The target is CyaY, a bacterial iron donor protein of the frataxin family. The binding site covers one face of its β-sheet and the adjoining loops, and a 90-residue helical minibinder meets it through helices 1 and 3.

Target sequence: MMDEARYNQLVAAVFKRMLAAADAIDPDVLEAESTGDMLTLTARSREKCIVNTQRAVKQIWVAGQGQGIHFGYDEATGTWLDDKGRGLELFRFVAEVVHHISDVDFVYPS

Starting binder sequence: MPKTEKEIMEDINDIILEYVKEGLAEPDKAKKEAIARRGLADLVEYSKKQNALELLKESAEEIVKLFASFLGLDEKVLMAFAEEQMRKAQ

Co-folded model of the target and the binder:
Amino acid sequence: MMDEARYNQLVAAVFKRMLAAADAIDPDVLEAESTGDMLTLTARSREKCIVNTQRAVKQIWVAGQGQGIHFGYDEATGTWLDDKGRGLELFRFVAEVVHHISDVDFVYPS
Amino acid sequence: MPKTEKEIMEDINDIILEYVKEGLAEPDKAKKEAIARRGLADLVEYSKKQNALELLKESAEEIVKLFASFLGLDEKVLMAFAEEQMRKAQ
């Protein structure tokens, strides 16, 4: 299992990148809040997408639209992939949820 | 065959989502809190049955924050309740 320091580094990079994407959006359309272990994206409708750390199993859980998807870090590709083989990638999935709840493009800096 | 930690966390997250859905449908804040308390109690009972109370303890702060964030509830109140439930289950 991945050590805690490696996991902390990878999660911090995820949150930094997602917060940067959120900063480009009017907070009246999509508001972002972070507590280090949880990123909450709230649409004008009050619908939420929550990106949550799951340190015990070294995963990231994304909850929104009545769904919960677990993403594990794949060292070989350097990406966070769902653990059920559905072909879901963390950043793309969050962008799809944000688009659904807020009708805006969630664009990650380079 | 006993469940893996990943399978147990999947079940825990499924339970959380079911209670969050119920809480979101509930307009009364006091009733939302009661729903979250039932969810936390069910998670403790489930985790005890799976011999996974330590895994739940490691995840408890994150789980409490999820209920509090989705349902607009007091994190400290929920954490105190979760800690008492886990203590009783040992």

All structures and outcomes here are computed predictions, not measurements, and real binding may differ.

On the target, the strands present M38, I50, W61 and A63 among polar residues such as K48, N52, T53, Q54 and H70, while the loops add D37, V57, G66, D83 and K84. All mutations are in the binder. Each variant is built on and compared with the baseline, the best design up to that point, which is initially the starting sequence.

## Variant 1: E10L and F70L

E10L replaces a helix 1 glutamate that rests against target H70 and forms a salt bridge with target K84. F70L shrinks a helix 3 residue that contacts target K48, I50 and A63. Predicted binding is far weaker, and the binder can no longer be placed reliably. Losing the charge pair, the aromatic packing or both could be responsible.

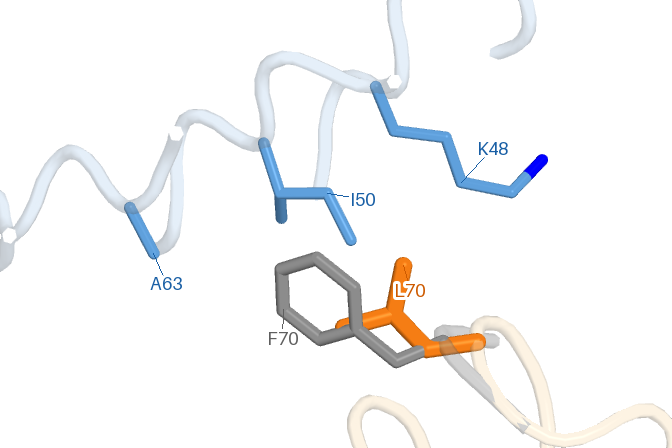
F70L near target K48, I50 and A63, overlaid on the baseline pose, with the old side chain gray, the new one orange and target residues blue. Only one of the repeated predictions is pictured each time, with dashes for its possible hydrogen bonds; the description keeps to bonds found in a majority of the models.

## Variant 2: S69M

S69M lengthens a helix 3 serine that only grazes target M38, T40, K48 and I50. The modelled interaction is essentially unchanged, and serine stays. Methionine reaches target T40, but this contact from a flexible side chain apparently adds little.

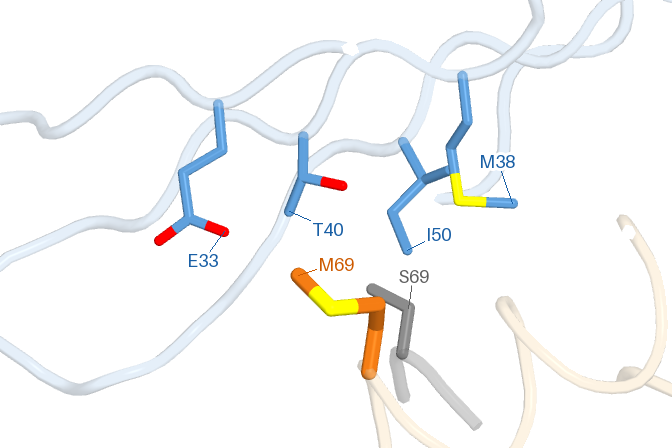
S69M with target E33, M38, T40 and I50.

## Variant 3: L17D and L66Y

L17D alters a helix 1 leucine lying against target W61 and Q67, and L66Y a helix 3 leucine touching target M38, N52 and W61. The pair is expected to reduce affinity greatly, and no dependable complex emerges. Aspartate may be costly to bury beside the tryptophan, and tyrosine may crowd the sheet, but their effects cannot be separated.

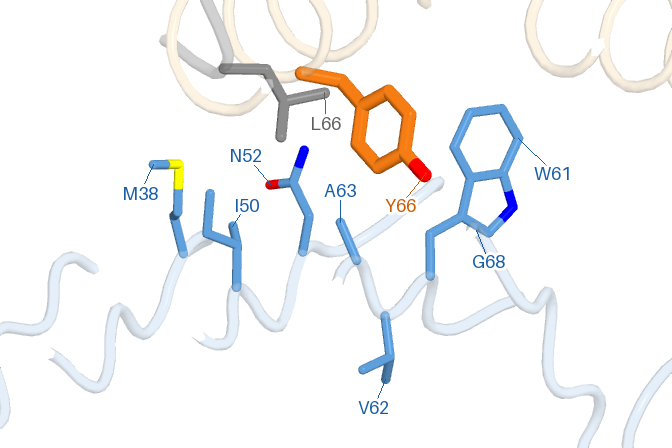
L66Y among target residues including M38, I50, N52 and W61.

## Variant 4: M9K and K21E

In helix 1, M9K puts a charge where methionine contacts target V57, and K21E reverses the charge of a residue that just brushes target G66. The calculation strongly disfavors this variant and leaves its docking uncertain. Loss of a nonpolar partner for V57 is a plausible cause, although the charge reversal may also contribute.

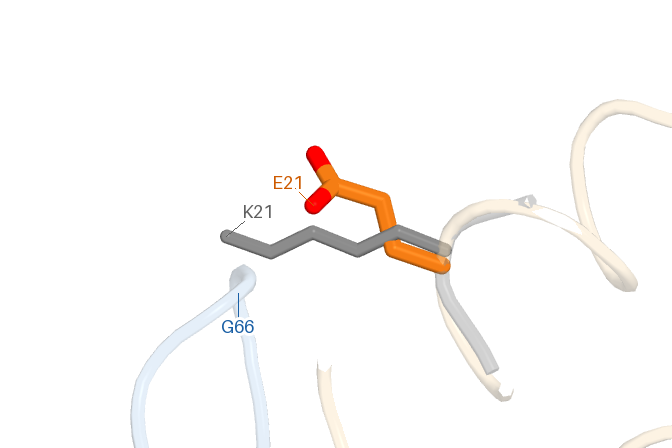
K21E near target G66, overlaid on the baseline pose.

## Variant 5: L17G

L17G removes the helix 1 side chain that lies against target W61 and Q67. The variant is predicted to bind far more weakly, with no well-defined position on the target. This single mutation shows that position 17 matters in its own right, probably because glycine both gives up nonpolar packing and makes the helix more flexible.

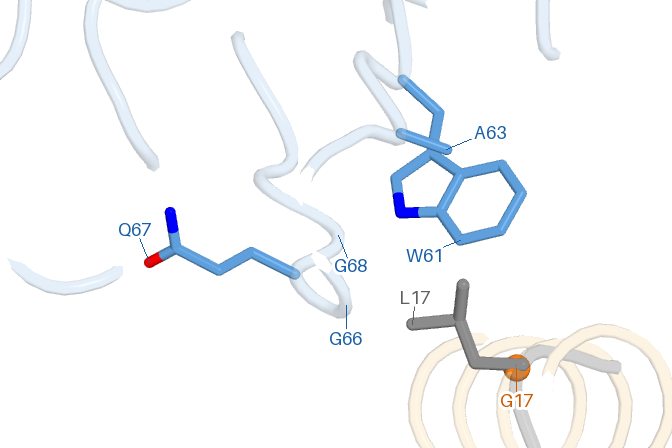
L17G overlaid on the baseline pose, with target W61, A63, G66, Q67 and G68.

## Variant 6: S69I

S69I places a branched, nonpolar residue where the helix 3 serine scarcely reaches target M38, T40, K48 and I50. It is expected to enhance affinity and enters the baseline. Isoleucine packs against target K48 and I50, and binder E62 gains a contact with target D37. Since methionine is neutral here, shape seems to matter along with hydrophobicity: isoleucine covers I50 and, presumably, the hydrocarbon stem of K48.

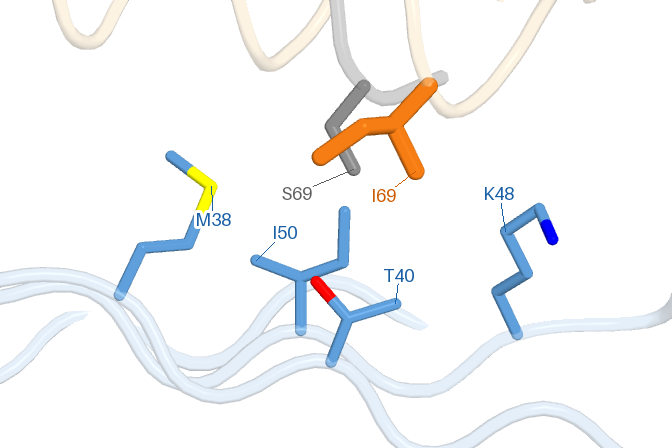
S69I with target M38, T40, K48 and I50.

## Variant 7: N13V and L66Y

N13V replaces a helix 1 asparagine that hydrogen-bonds to target Q54 and H70 and leans on target W61. L66Y enlarges the leucine now contacting target M38, I50 and W61. The modelled interaction gets much weaker, and no reliable binding arrangement is found. Valine cannot make the side-chain hydrogen bonds, and tyrosine may be too bulky. As in variant 3, the share due to L66Y is unknown.

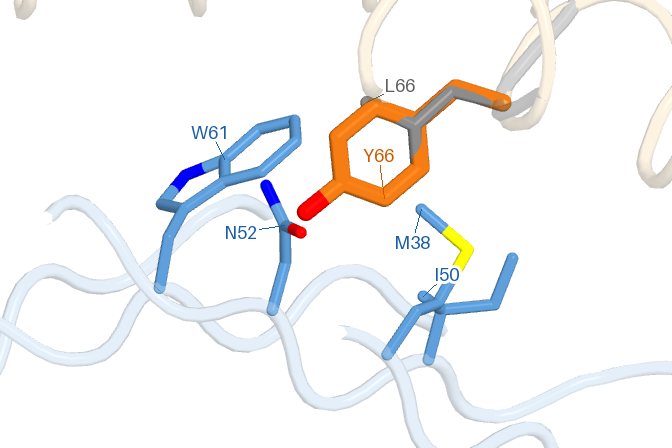
L66Y overlaid on the baseline pose, with target M38, I50, N52 and W61.

## Variant 8: E58P

E58P changes a helix 3 glutamate in marginal contact with target A56. Predicted binding is about the same, and the mutation is not retained. Proline makes no consistent target contact, while binder M9 gains one with target V57. Proline often disrupts helices, so its tolerance may reflect a position early in helix 3.

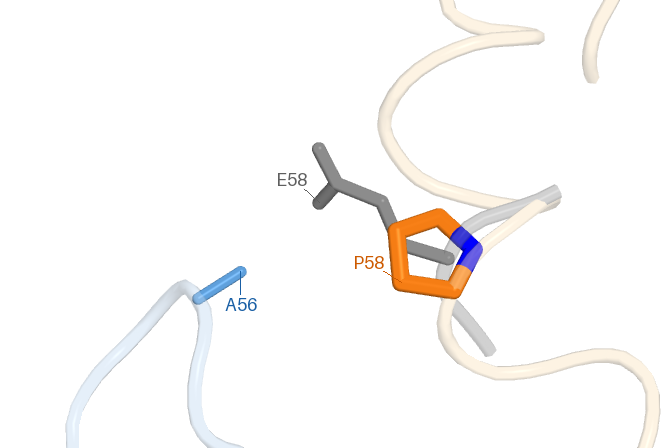
E58P near target A56.

## Variant 9: E5R

E5R reverses the charge of a helix 1 residue that lightly touches target A56 and V57. The variant is predicted to bind more weakly. Arginine remains just as peripheral, and binder M9 gains packing against target V57, so the contacts do not explain the decline.

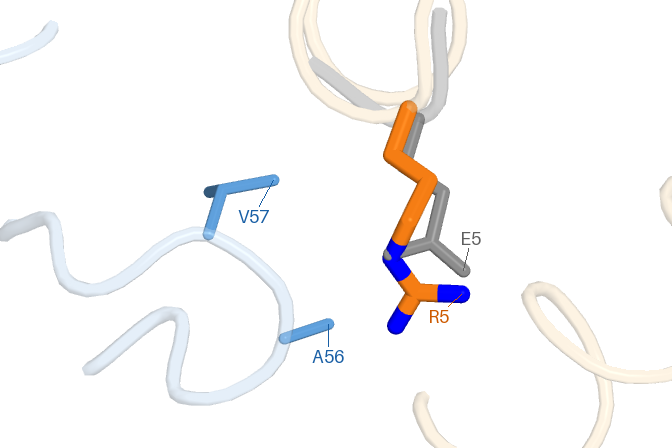
E5R beside target A56 and V57.

## Variant 10: N13I

N13I substitutes isoleucine for the asparagine that hydrogen-bonds to target Q54 and H70 and touches target W61. A large reduction in affinity is expected, and the binder's placement becomes uncertain. With no second mutation involved, the likely cause is loss of the amide, whose hydrogen bonds a nonpolar side chain cannot replace.

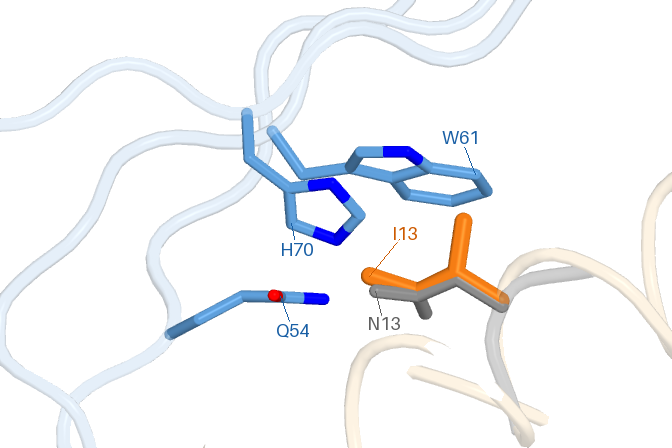
N13I overlaid on the baseline pose, with target Q54, W61 and H70.

## Variant 11: N13F

N13F brings an aromatic ring to the same position, next to target Q54, W61 and H70. Predicted binding is much weaker. The ring touches all three residues but makes neither hydrogen bond. Although binder I69 gains contact with target M38, binder L17, E62 and K65 lose their packing against target W61, D37 and M38, respectively. Extra bulk thus appears to disturb both helices without making up for the missing polar interactions.

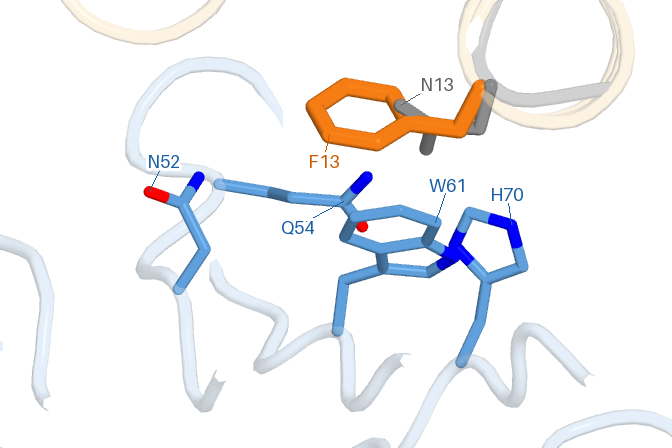
N13F with target N52, Q54, W61 and H70.

## Variant 12: E62G

E62G removes a helix 3 side chain that sits against target D37, which is also negatively charged. The calculation shows no clear preference, and E62 remains. Glycine only skims target M38. Relief of charge repulsion may be offset by lost packing and helix stability, or the glutamate may simply contribute little.

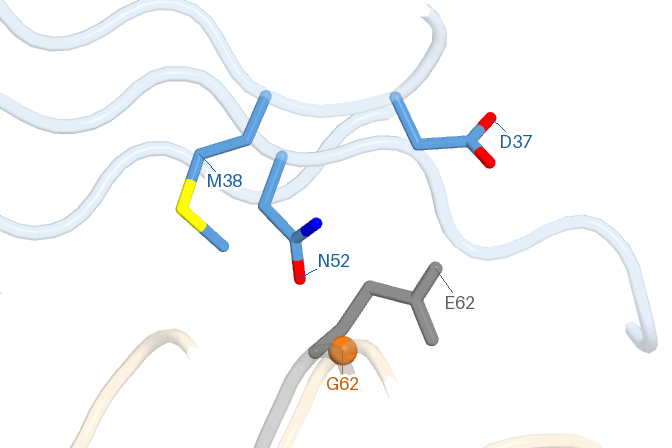
E62G with target D37, M38 and N52.

## Variant 13: E10V

E10V replaces the glutamate that contacts target H70 and pairs with target K84, close to the acidic target D83. The modelled interaction gets far weaker. Valine still touches H70, but the salt bridge is gone, and binder K6 trades its packing and salt bridge with D83 for a contact with target V57. Charge pairing with this loop appears to outweigh any repulsion between E10 and D83.

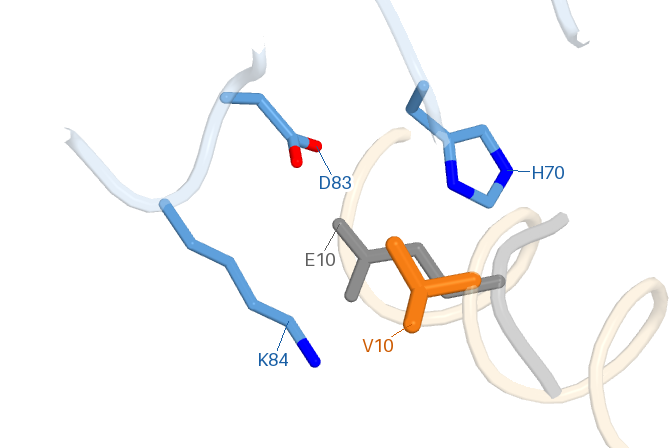
E10V with target H70, D83 and K84.

## Variant 14: K65M

K65M removes the charge from a helix 3 residue resting on target M38. Expected affinity is essentially unchanged, so lysine is kept. Methionine makes the same contact, suggesting that M38 needs only the nonpolar stretch that both side chains offer.

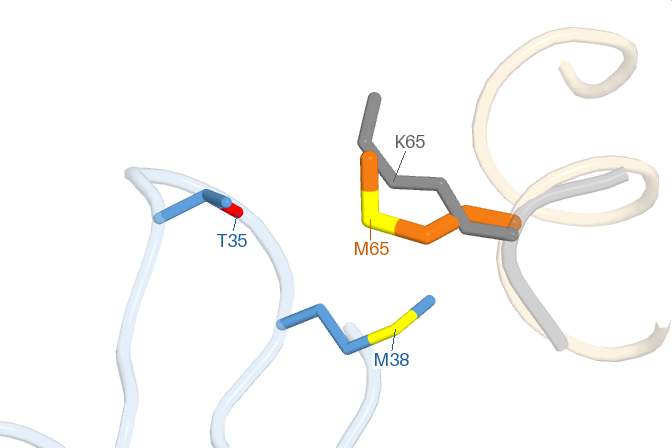
K65M beside target T35 and M38.

## Variant 15: L66V

L66V shortens the helix 3 leucine that contacts target M38, I50 and W61. The variant is predicted to bind more tightly and becomes the baseline. Valine keeps the contacts with I50 and W61, while binder E62 now reaches M38. A smaller nonpolar residue may let the helix settle more comfortably on the sheet. The variants containing L66Y are consistent with this reading but do not establish it.

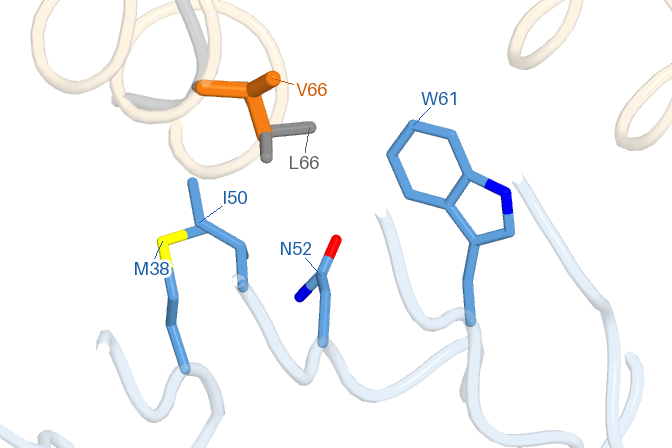
L66V with target M38, I50, N52 and W61.

## Variant 16: K88E

K88E reverses a charge in helix 4, at a position with no persistent target contact. Predicted binding stays about level, and the baseline stands. Glutamate likewise finds no partner, as might be expected this far from the interface.

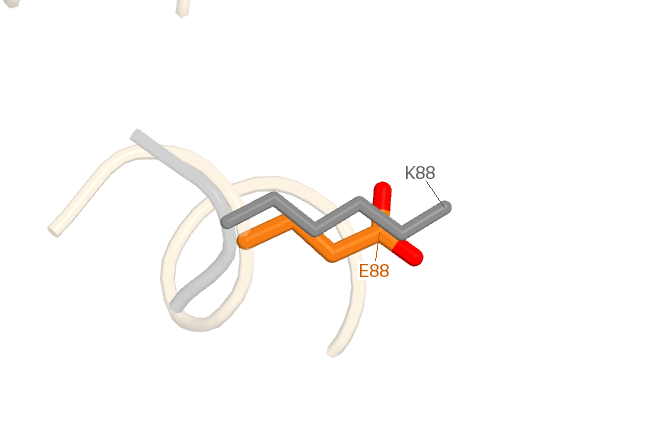
K88E, with no target residue close enough to be shown.

## Variant 17: I16L and E62Q

I16L reshapes a helix 1 residue that only brushes target W61. E62Q neutralizes the glutamate lying against target D37, M38 and N52. The modelled interaction gets stronger, and both mutations are carried forward. Leucine packs against W61, and glutamine hydrogen-bonds to target N52 and T53, including the T53 backbone, although binder N13 loses some packing against target H70.

Because removing the charge with E62G is neutral in an earlier baseline, any benefit at position 62 probably involves the new hydrogen bonds. Fuller coverage of W61 could equally contribute, and neither mutation is tested alone.

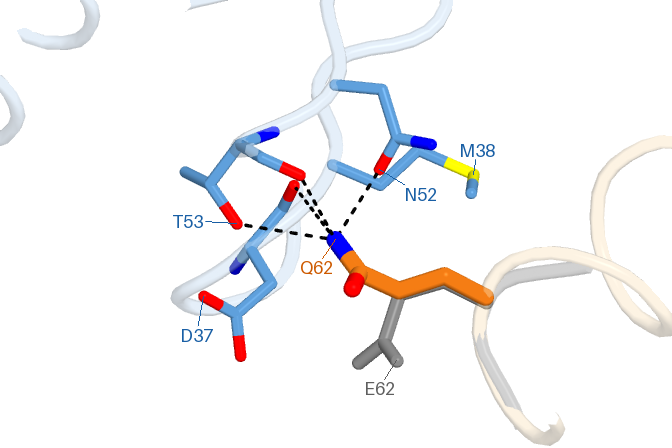
E62Q with target D37, M38, N52 and T53.

## Variant 18: I69W

I69W puts a large indole ring in place of the isoleucine contacting target K48 and I50. It is disfavored by the calculation. Tryptophan keeps both contacts and adds target T40, but binder Q62 loses its hydrogen bond to target N52, and binder K6 and L17 lose contact with target D83 and G66, respectively. The ring may fit only by shifting the rest of the binder.

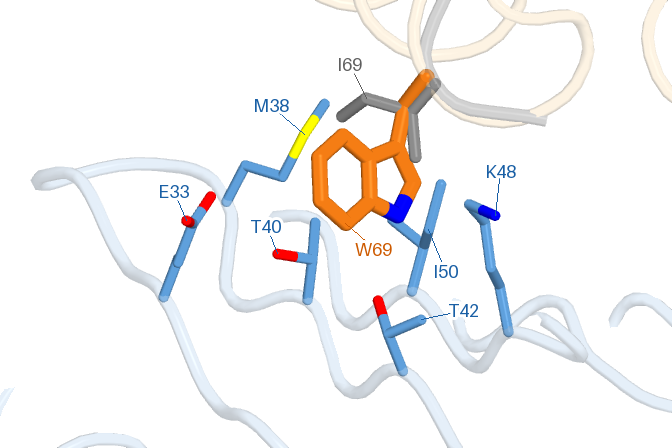
I69W among target residues including T40, K48 and I50.

## Variant 19: K6R

K6R keeps the positive charge of a helix 1 residue lying against target D83. Predicted affinity shows no clear change, and lysine is retained. Arginine makes only glancing contact with target V57, Q59 and D83, which suggests that close packing at this position is not essential.

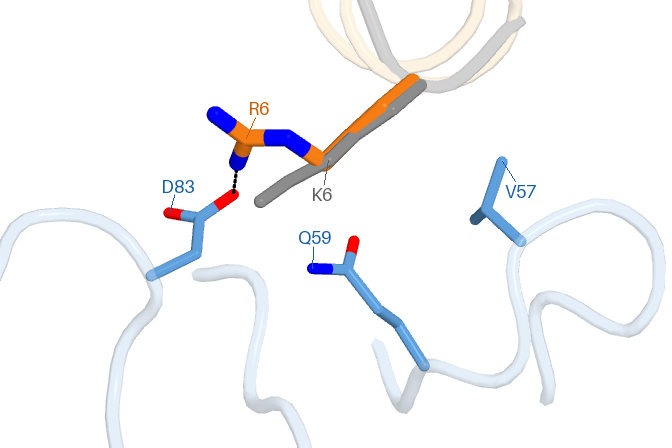
K6R with target V57, Q59 and D83.

## The best design and what the target favors

The best design is variant 17, which carries I16L, E62Q, L66V and S69I. Its interface is modelled with confidence, and it is predicted to bind far more tightly than the starting design.

Final binder sequence: MPKTEKEIMEDINDILLEYVKEGLAEPDKAKKEAIARRGLADLVEYSKKQNALELLKESAEQIVKVFAIFLGLDEKVLMAFAEEQMRKAQ

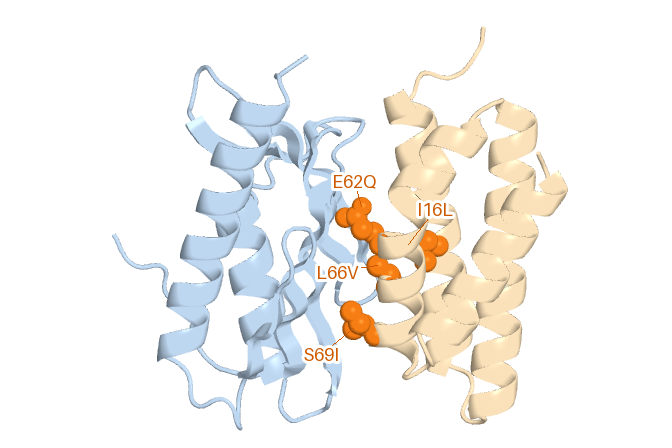
The final complex, with the target pale blue, the binder pale orange and the side chains that differ from the start shown as orange spheres.

The predictions favor a binder that covers the nonpolar part of the sheet with well-fitted side chains and satisfies the polar groups around it. On helix 1, they favor glutamate at position 10 to pair with target K84, and asparagine at 13 to hydrogen-bond with target Q54 and H70. Leucines at 16 and 17 cover target W61 and the neighboring G66 and Q67.

On helix 3, the preferred residues are a compact valine at 66 against target W61 and an isoleucine at 69 against target K48 and I50. Glutamine at 62, favored together with L16, bonds to target N52 and T53. Binder F70 covers target K48, I50 and A63, although its contribution is never isolated. Binder positions 6, 58, 65 and 88 tolerate the substitutions tested.

The predictions argue against nonpolar replacements at 10 or 13, removal of the side chain at 17, arginine at 5, and large aromatic residues at 69 and possibly 66. Added contact does not appear to help when it costs a hydrogen bond, a salt bridge or the fit elsewhere.